Designing an antibody Fv against a RelE/StbE family toxin

A lone tryptophan sits on a strand of our target, a bacterial type II toxin-antitoxin mRNA interferase of the RelE/StbE family. Around it lie other aromatic side chains, lysine-bearing loops and strands, and a stretch of helical surface. All structures and binding effects here are predicted by computation, and none is measured.

Target: MVLFLTKTFQKNFQKLPKNIQTKVENSLRKIHLNPYTGKKLLGELEGEFSFRLGKYRIIYFIYREKNIWIETVRHRKDVYKKK

Starting Fv: VH: QVQLQQSGPGLVKPSGTLSLTCAVSGASVSNFAFYSWVRQSPGRGLEWIGGIDLFGATDYSPSLKSRVTMSVDQPKNQFSLHLTSVTAADTAVYYCARENYDDSYWGQGTLVTVSS VL: DIQLTQSPSSLSVSVGDRVTITCRASQAIYNFLAWYQQKPGKAPKLLLYAASNLQSGVPSRFSGSGSGTDFTLTISSLQPEDFATYYCQHLSSPFFFGGGTKVEIK

This is the structural model for those sequences.
Amino acid sequence: MVLFLTKTFQKNFQKLPKNIQTKVENSLRKIHLNPYTGKKLLGELEGEFSFRLGKYRIIYFIYREKNIWIETVRHRKDVYKKK
Amino acid sequence: QVQLQQSGPGLVKPSGTLSLTCAVSGASVSNFAFYSWVRQSPGRGLEWIGGIDLFGATDYSPSLKSRVTMSVDQPKNQFSLHLTSVTAADTAVYYCARENYDDSYWGQGTLVTVSS
Amino acid sequence: DIQLTQSPSSLSVSVGDRVTITCRASQAIYNFLAWYQQKPGKAPKLLLYAASNLQSGVPSRFSGSGSGTDFTLTISSLQPEDFATYYCQHLSSPFFFGGGTKVEIK
């Protein structure tokens, strides 16, 4: 599957500490290798997933089993509901 | 600012190979983007050829996939298109692009003519 | 594979007109659709992403709607610089474009 990054992800990524940026990059490699490794989210769009990275979450979407869209990386405190 | 500069020959013989290169400035090709090629024949619309991600995964148009290859050269900050066994039907303006879900950057276009 | 059908293929319009261009997908594609503008001799320019989100620097007279199979691009009051060809594109493999809609002066 081809992996795409959003502008929102890139902006949030640039704000992260360098050591966390490296861990996010490694996490993107894991998601690319196995797109279903994250936790499936129940929401408005079917196919949304969350990959846990310590205090952070990488939110991504698998579209038509063809493409992976990396929507954002955010701190867990910015999510009020179960993941 | 991200800029894309195309290079490659504008004339290719029938049955030959069309080869184009796109140099990226203002960002690294390893910087989590999708790199694509699109063409436009005279009097026709845009035709997506294919793309490649930073991990080397390729995705090609079904009508062209038997003749197309794409590659990324990370040290040179470039990505390339190769289209084999060309005919007059492959005469078009070829564009490279760097795309995300919510953004896109395009090269200037290269007219490639397939002529005997 | 998902096909995109644009209509109309061309329009003859005047400055100030409201312009509506449609794009129909062969299957539901949610909001994974982009709109591009192309002027002669130039590369395409992204206008809208995710069906309705306006790209930075694009005038607010451009808007998009749709979230299933039927999508529209609207120009609320056409300006002289808006005479161009418009394309929709599905944001998944294969990343097909619609056939295009040429907007030309009446």

HC and LC mark the binder's heavy and light chains, each numbered sequentially rather than by an antibody scheme. Residues without these labels belong to the target. Each mutant is built on the running best and compared with it.

1. HC N100D replaces a CDR-H3 asparagine that rests against target Leu5. The change is predicted to leave affinity essentially unaltered, so the starting design stays. The aspartate gives up Leu5 and only grazes Gln10, apparently gaining little from its charge.

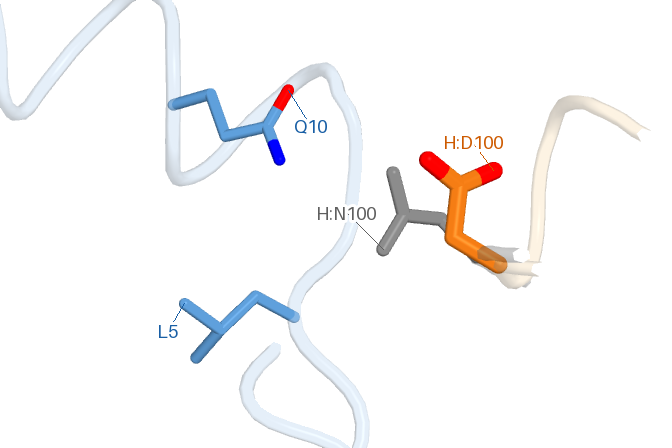
HC N100D near target Leu5 and Gln10, with the old side chain gray, the new one orange and target residues blue. Each close-up shows one of several predicted models, with close polar atoms joined by dashes; only those that persist from model to model count as bonds in the text.

2. HC F34Y + LC L91F + LC S92V alters a CDR-H1 ring lying on target Val2 and Phe4, a CDR-L3 leucine on Trp69, and a serine that touches Tyr63 and hydrogen-bonds to Arg64 and Asn67. Modelled association seems to deteriorate, and no reliable bound arrangement emerges. Added bulk or the lost serine hydroxyl could be responsible.

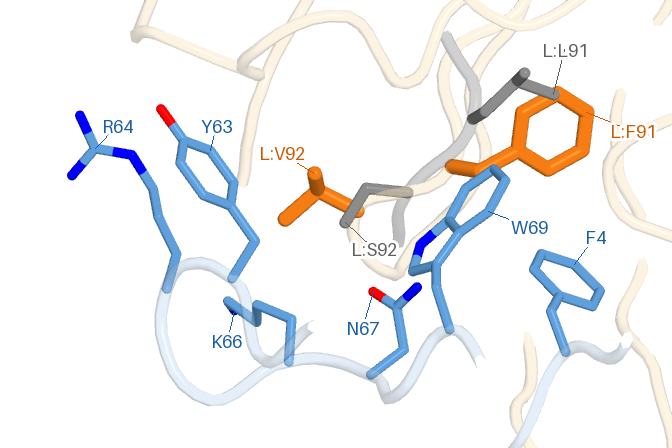
LC S92V and LC L91F beside target Phe4, Tyr63, Arg64, Asn67 and Trp69.

3. HC A57S + HC N100D + LC S92G combines the first mutant's replacement and removal of that serine's side chain with a change to a CDR-H2 alanine that skims target Met1, Val2 and His32. The combination appears to enhance predicted binding and becomes the running best. HC Ser57 contacts Val2 and hydrogen-bonds to His32, while HC Asp100 now bonds to Gln10. LC Gly92 loses the serine's bonds, but LC Ser93 gains one to Asn67 and LC Asp1 pairs with Lys66. These polar contacts may help, though this mutant alone cannot divide the credit.

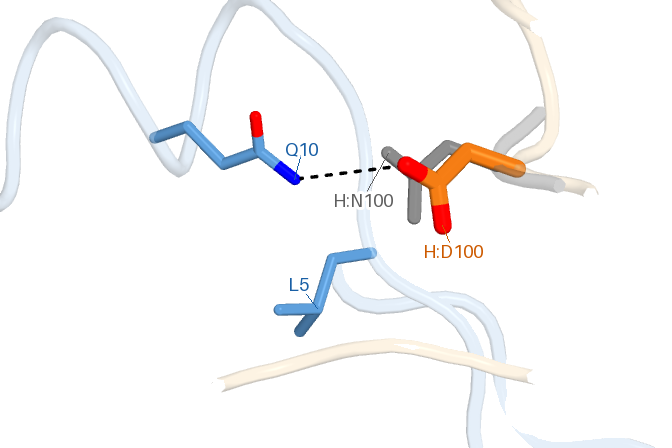
HC N100D with target Leu5 and Gln10.

4. HC D53R + HC Y101S + HC D103N + LC S93F touches all of the following: HC Asp53 meets target Val2 and bonds to His32 and the Leu3 backbone; HC Tyr101 covers Thr6 and Trp69; HC Asp103 lies against Lys7; LC Ser93 contacts Lys66 and bonds to Arg64 and Asn67. This yields a binder predicted to grip far less firmly, with no dependable placement. Losing an aromatic contact while enlarging two small hydrogen-bonding residues is plausibly too disruptive.

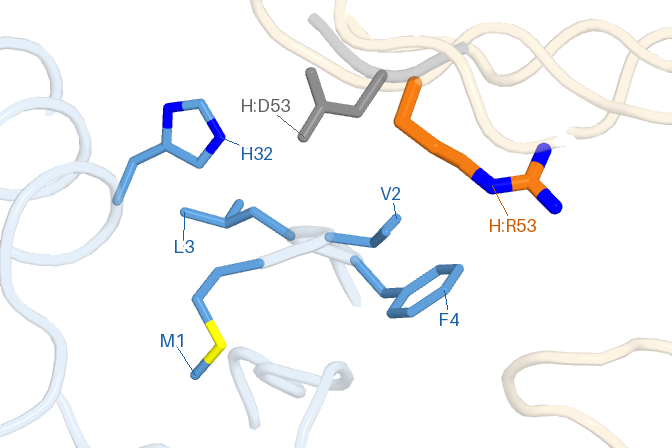
HC D53R near target Met1, Val2, Leu3, Phe4 and His32.

5. HC F34L + HC D59F + LC H90I + LC F95D changes the ring on target Val2 and Phe4, an aspartate just reaching Val2, a histidine bonded to Tyr63, and a ring against Phe4 and Trp69. Predicted recognition is much poorer, and the complex is too uncertain to read. Placing a charge beside the target's aromatics and losing the Tyr63 bond are possible causes.

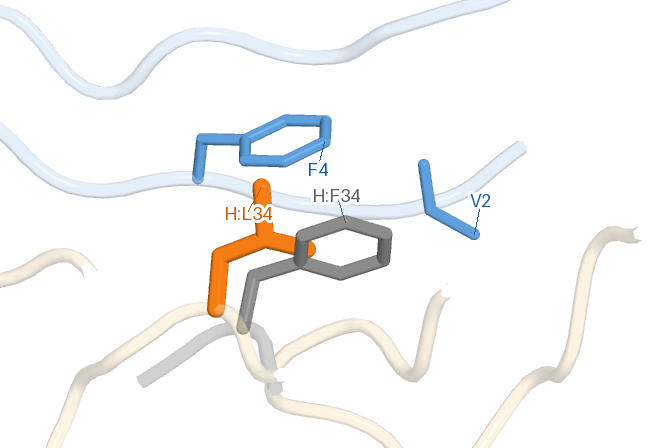
HC F34L, laid onto the earlier design's pose, with target Val2 and Phe4.

6. LC G92S restores serine where glycine lightly brushes target Tyr63 and Asn67. The change decreases computed affinity. The serine regains its bonds to Arg64 and Asn67, yet HC Asp102 loses Thr6, HC Asp103 loses Lys7, and LC Phe95 loses Trp69. In this background, a local gain seems to cost fit elsewhere.

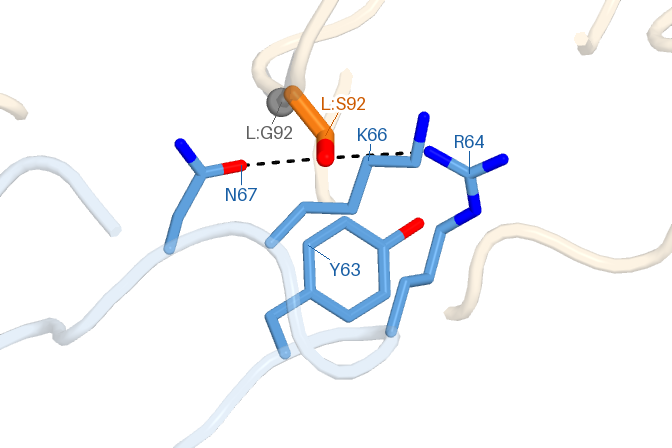
LC G92S among target Tyr63, Arg64, Lys66 and Asn67.

7. HC R98Q replaces an arginine at the base of CDR-H3 that only just reaches target Gln10. Modelled association seems to hold, and the running best is unchanged. The glutamine makes no lasting contact, suggesting that the arginine contributes little at this stage.

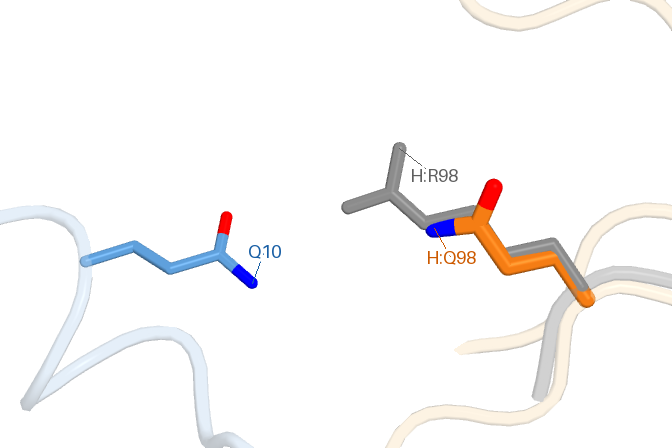
HC R98Q near target Gln10.

8. HC F32W + HC F34L + HC D103V alters the CDR-H1 ring against target Leu5, Glu25 and Leu28, the ring on Val2 and Phe4, and the aspartate beside Lys7. The set appears to impair predicted binding. HC Trp32 spreads across Leu3, Leu5, Leu28, Arg29 and His32, HC Leu34 keeps both neighbours, and HC Val103 leaves Lys7. The contacts with Thr6 and Trp69 that mutant 6 lost disappear again, so the broader ring may come with a poorer overall fit.

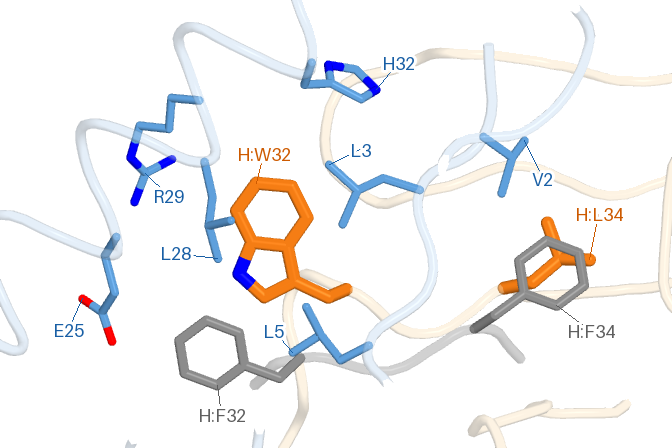
HC F32W and HC F34L with target Val2, Leu3, Phe4's neighbour Leu5, Glu25, Leu28, Arg29 and His32.

9. HC D103K reverses the charge next to target Lys7. It yields a binder expected to grip about as firmly, and it is not carried forward. The lysine has no stable partner, HC Phe32 trades Glu25 and Leu28 for Phe9, and the HC Asp100 bond to Gln10 lapses. An acid here appears dispensable, perhaps because a flexible lysine can turn toward solvent.

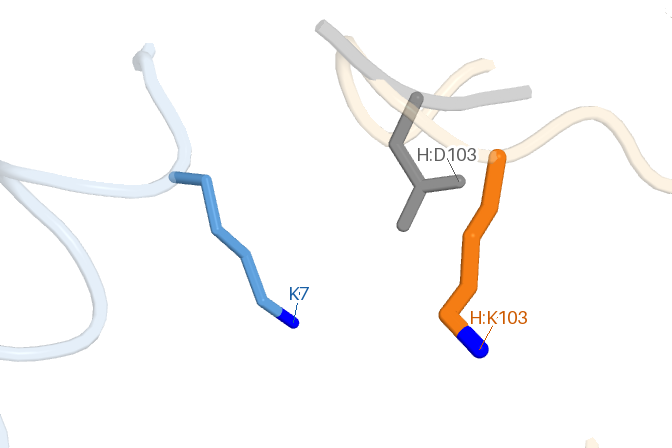
HC D103K near target Lys7.

10. HC F32L + HC S57E + LC F32A changes the ring on target Leu5, Glu25 and Leu28, the serine bonded to His32, and a CDR-L1 ring on Tyr63 and Trp69. Predicted recognition is poorer. HC Leu32 loses steady contact, and HC Glu57 touches Val2 and His32 without the hydrogen bond. HC Asp53 also loses its bond to His32. LC Ala32 still meets both aromatics but offers less surface. Thinner packing and lost bonds probably both matter.

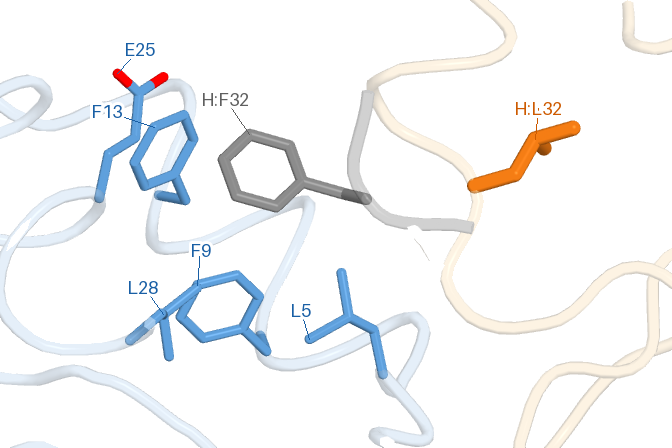
HC F32L near target Leu5, Phe9, Phe13, Glu25 and Leu28.

11. HC D53W replaces the CDR-H2 aspartate that meets target Val2 and bonds to His32 and the Leu3 backbone. The change lowers predicted affinity. The indole leans on Leu3 and His32 but makes neither bond, HC Phe55 loses His32, and LC contacts with Lys66 and Asn67 weaken. This position likely suits a small hydrogen-bond acceptor better than a bulky ring.

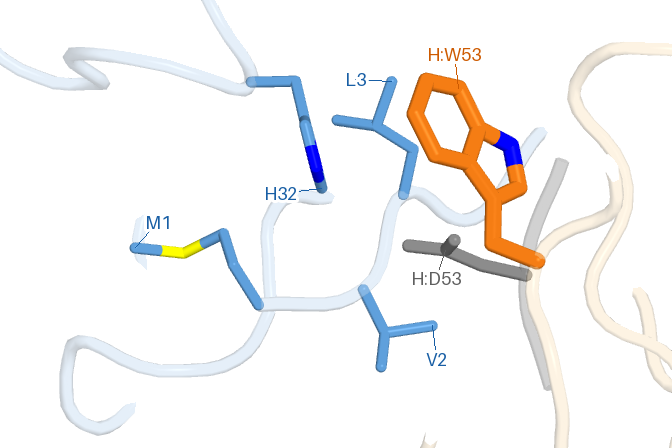
HC D53W beside target Met1, Val2, Leu3 and His32.

12. HC F34W + LC Y30N + LC G92S + LC F95N alters the ring on target Val2 and Phe4, a CDR-L1 tyrosine on Leu45 and Tyr63, the glycine near Tyr63 and Asn67, and the ring on Phe4 and Trp69. Modelled association seems to improve, giving a new running best. HC Trp34 keeps Val2 and Phe4, both asparagines lack steady contacts, and LC Ser92 touches only lightly. HC Val29 gains Leu5, HC Phe32 exchanges Leu5 for Arg29, and HC Asp59 forms a salt bridge with Lys66, while HC Asp53 releases Val2 and Leu3. The binder appears to reseat itself, which could explain why the serine that hurt in mutant 6 is now accommodated. No single replacement can claim the gain.

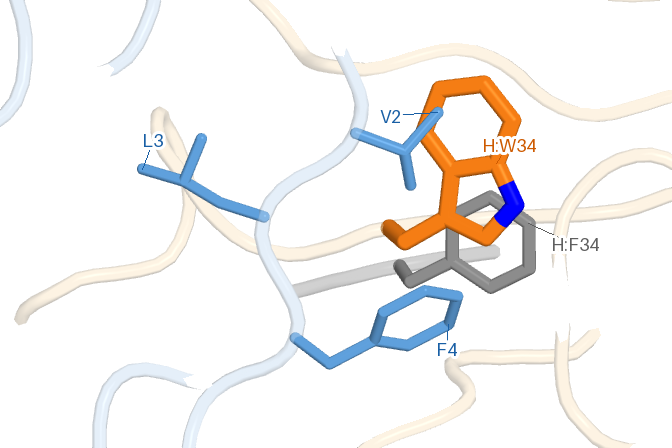
HC F34W against target Val2, Leu3 and Phe4.

13. HC S57T + HC D59S + LC S56R + LC S92T changes the aspartate paired with target Lys66 and three serines in slight contact: HC Ser57 with His32, LC Ser56 with Lys7, and LC Ser92 with Phe4, Tyr63 and Asn67. The set appears to impair predicted binding severely, leaving no trustworthy complex. The lost salt bridge, an arginine near Lys7, or crowding by the branched threonines could each contribute.

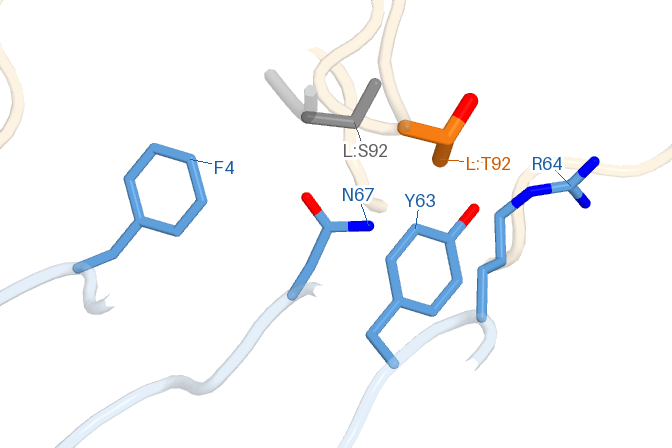
LC S92T, laid onto the earlier design's pose, with target Phe4, Tyr63, Arg64 and Asn67.

14. HC Y101R + HC D102N + LC L91A + LC S93D alters both CDR3 loops. HC Tyr101 covers target Thr6 and Trp69 and pairs backbone to backbone with Leu5, while HC Asp102 contacts Thr6 and bonds to the Lys7 backbone. LC Leu91 meets Phe4, and LC Ser93 touches Val2 and bonds through its backbone to Asn67. The resulting binder is predicted to grip far less firmly and cannot be placed reliably. As in mutant 4, HC Tyr101 and LC Ser93 change together, implicating both without isolating either.

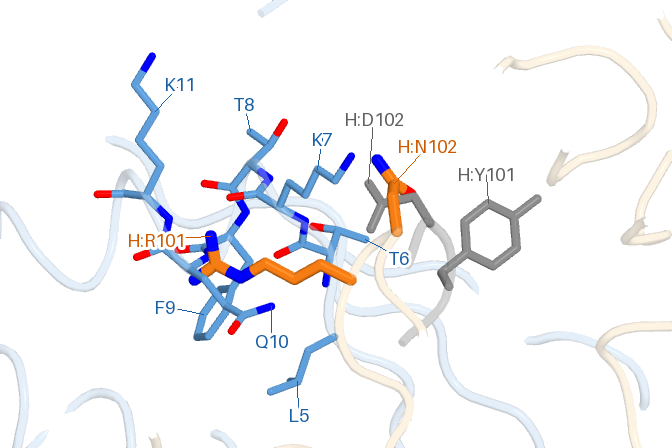
HC Y101R and HC D102N, laid onto the earlier design's pose, along target Leu5, Thr6, Lys7 and Gln10.

15. HC F55V shrinks a CDR-H2 ring resting on target Arg29. Predicted recognition is better, and the replacement is kept. The valine merely skims Arg29 and His32, but HC Ser30 and the HC Asn31 backbone now bond to Glu25, and HC Phe32 reaches His32. Removing bulk probably lets CDR-H1 settle against the helix.

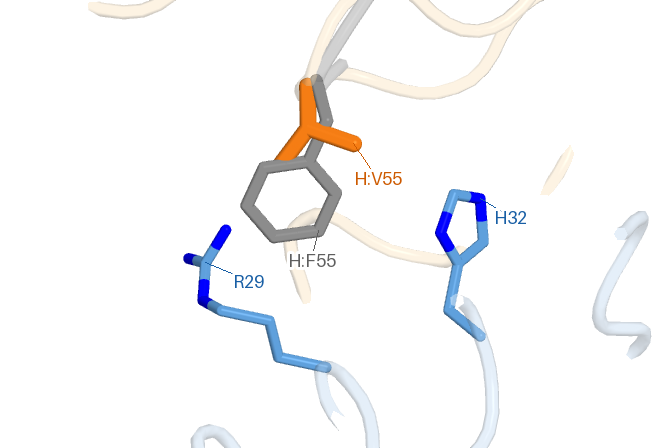
HC F55V near target Arg29 and His32.

Mutant 15 is the best design overall, with a confidently modelled interface and far better predicted binding than the start. It carries HC F34W + F55V + A57S + N100D and LC Y30N + F95N, with LC position 92 back at serine.

Final Fv: VH: QVQLQQSGPGLVKPSGTLSLTCAVSGASVSNFAWYSWVRQSPGRGLEWIGGIDLVGSTDYSPSLKSRVTMSVDQPKNQFSLHLTSVTAADTAVYYCAREDYDDSYWGQGTLVTVSS VL: DIQLTQSPSSLSVSVGDRVTITCRASQAINNFLAWYQQKPGKAPKLLLYAASNLQSGVPSRFSGSGSGTDFTLTISSLQPEDFATYYCQHLSSPNFFGGGTKVEIK

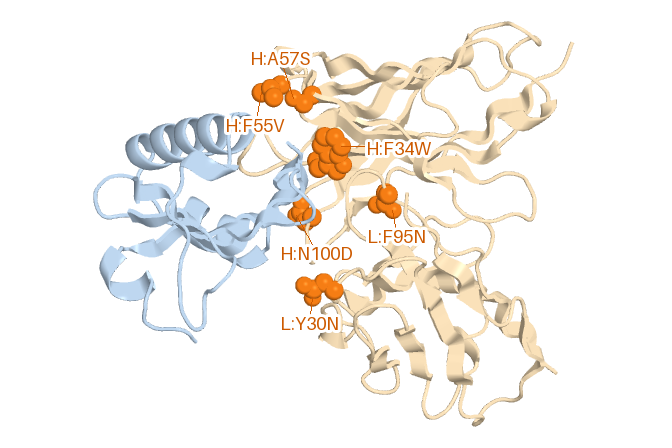
The whole final complex, with the target pale blue, the binder pale orange and side chains that differ from the start as orange spheres.

What does this target want? The predictions favor aromatic cover for its hydrophobic surfaces: HC Trp34 on Val2 and Phe4, HC Phe32 among Leu3, Leu28, Arg29 and His32, HC Tyr101 on Thr6 and Trp69, and LC Phe32 on Phe61, Tyr63 and Trp69. Evidence for these comes from the final contacts and from grouped replacements, so their individual weights remain uncertain.

Around them, the predictions favor compact polar side chains: HC Asp53 and HC Ser57 at His32, HC Ser30 at Glu25, HC Asp100 at Gln10, HC Asp102 at the Lys7 backbone, HC Asp59 at Lys66, LC His90 at Tyr63 and LC Ser93 at Asn67. HC positions 98 and 103 tolerated the single changes tried, and the choice between glycine and serine at LC 92 seems to depend on its surroundings. The models argue against bulk at HC 53, against a ring at HC 55 once the binder has reseated, and against stripping several aromatic and hydrogen-bonding contacts at once.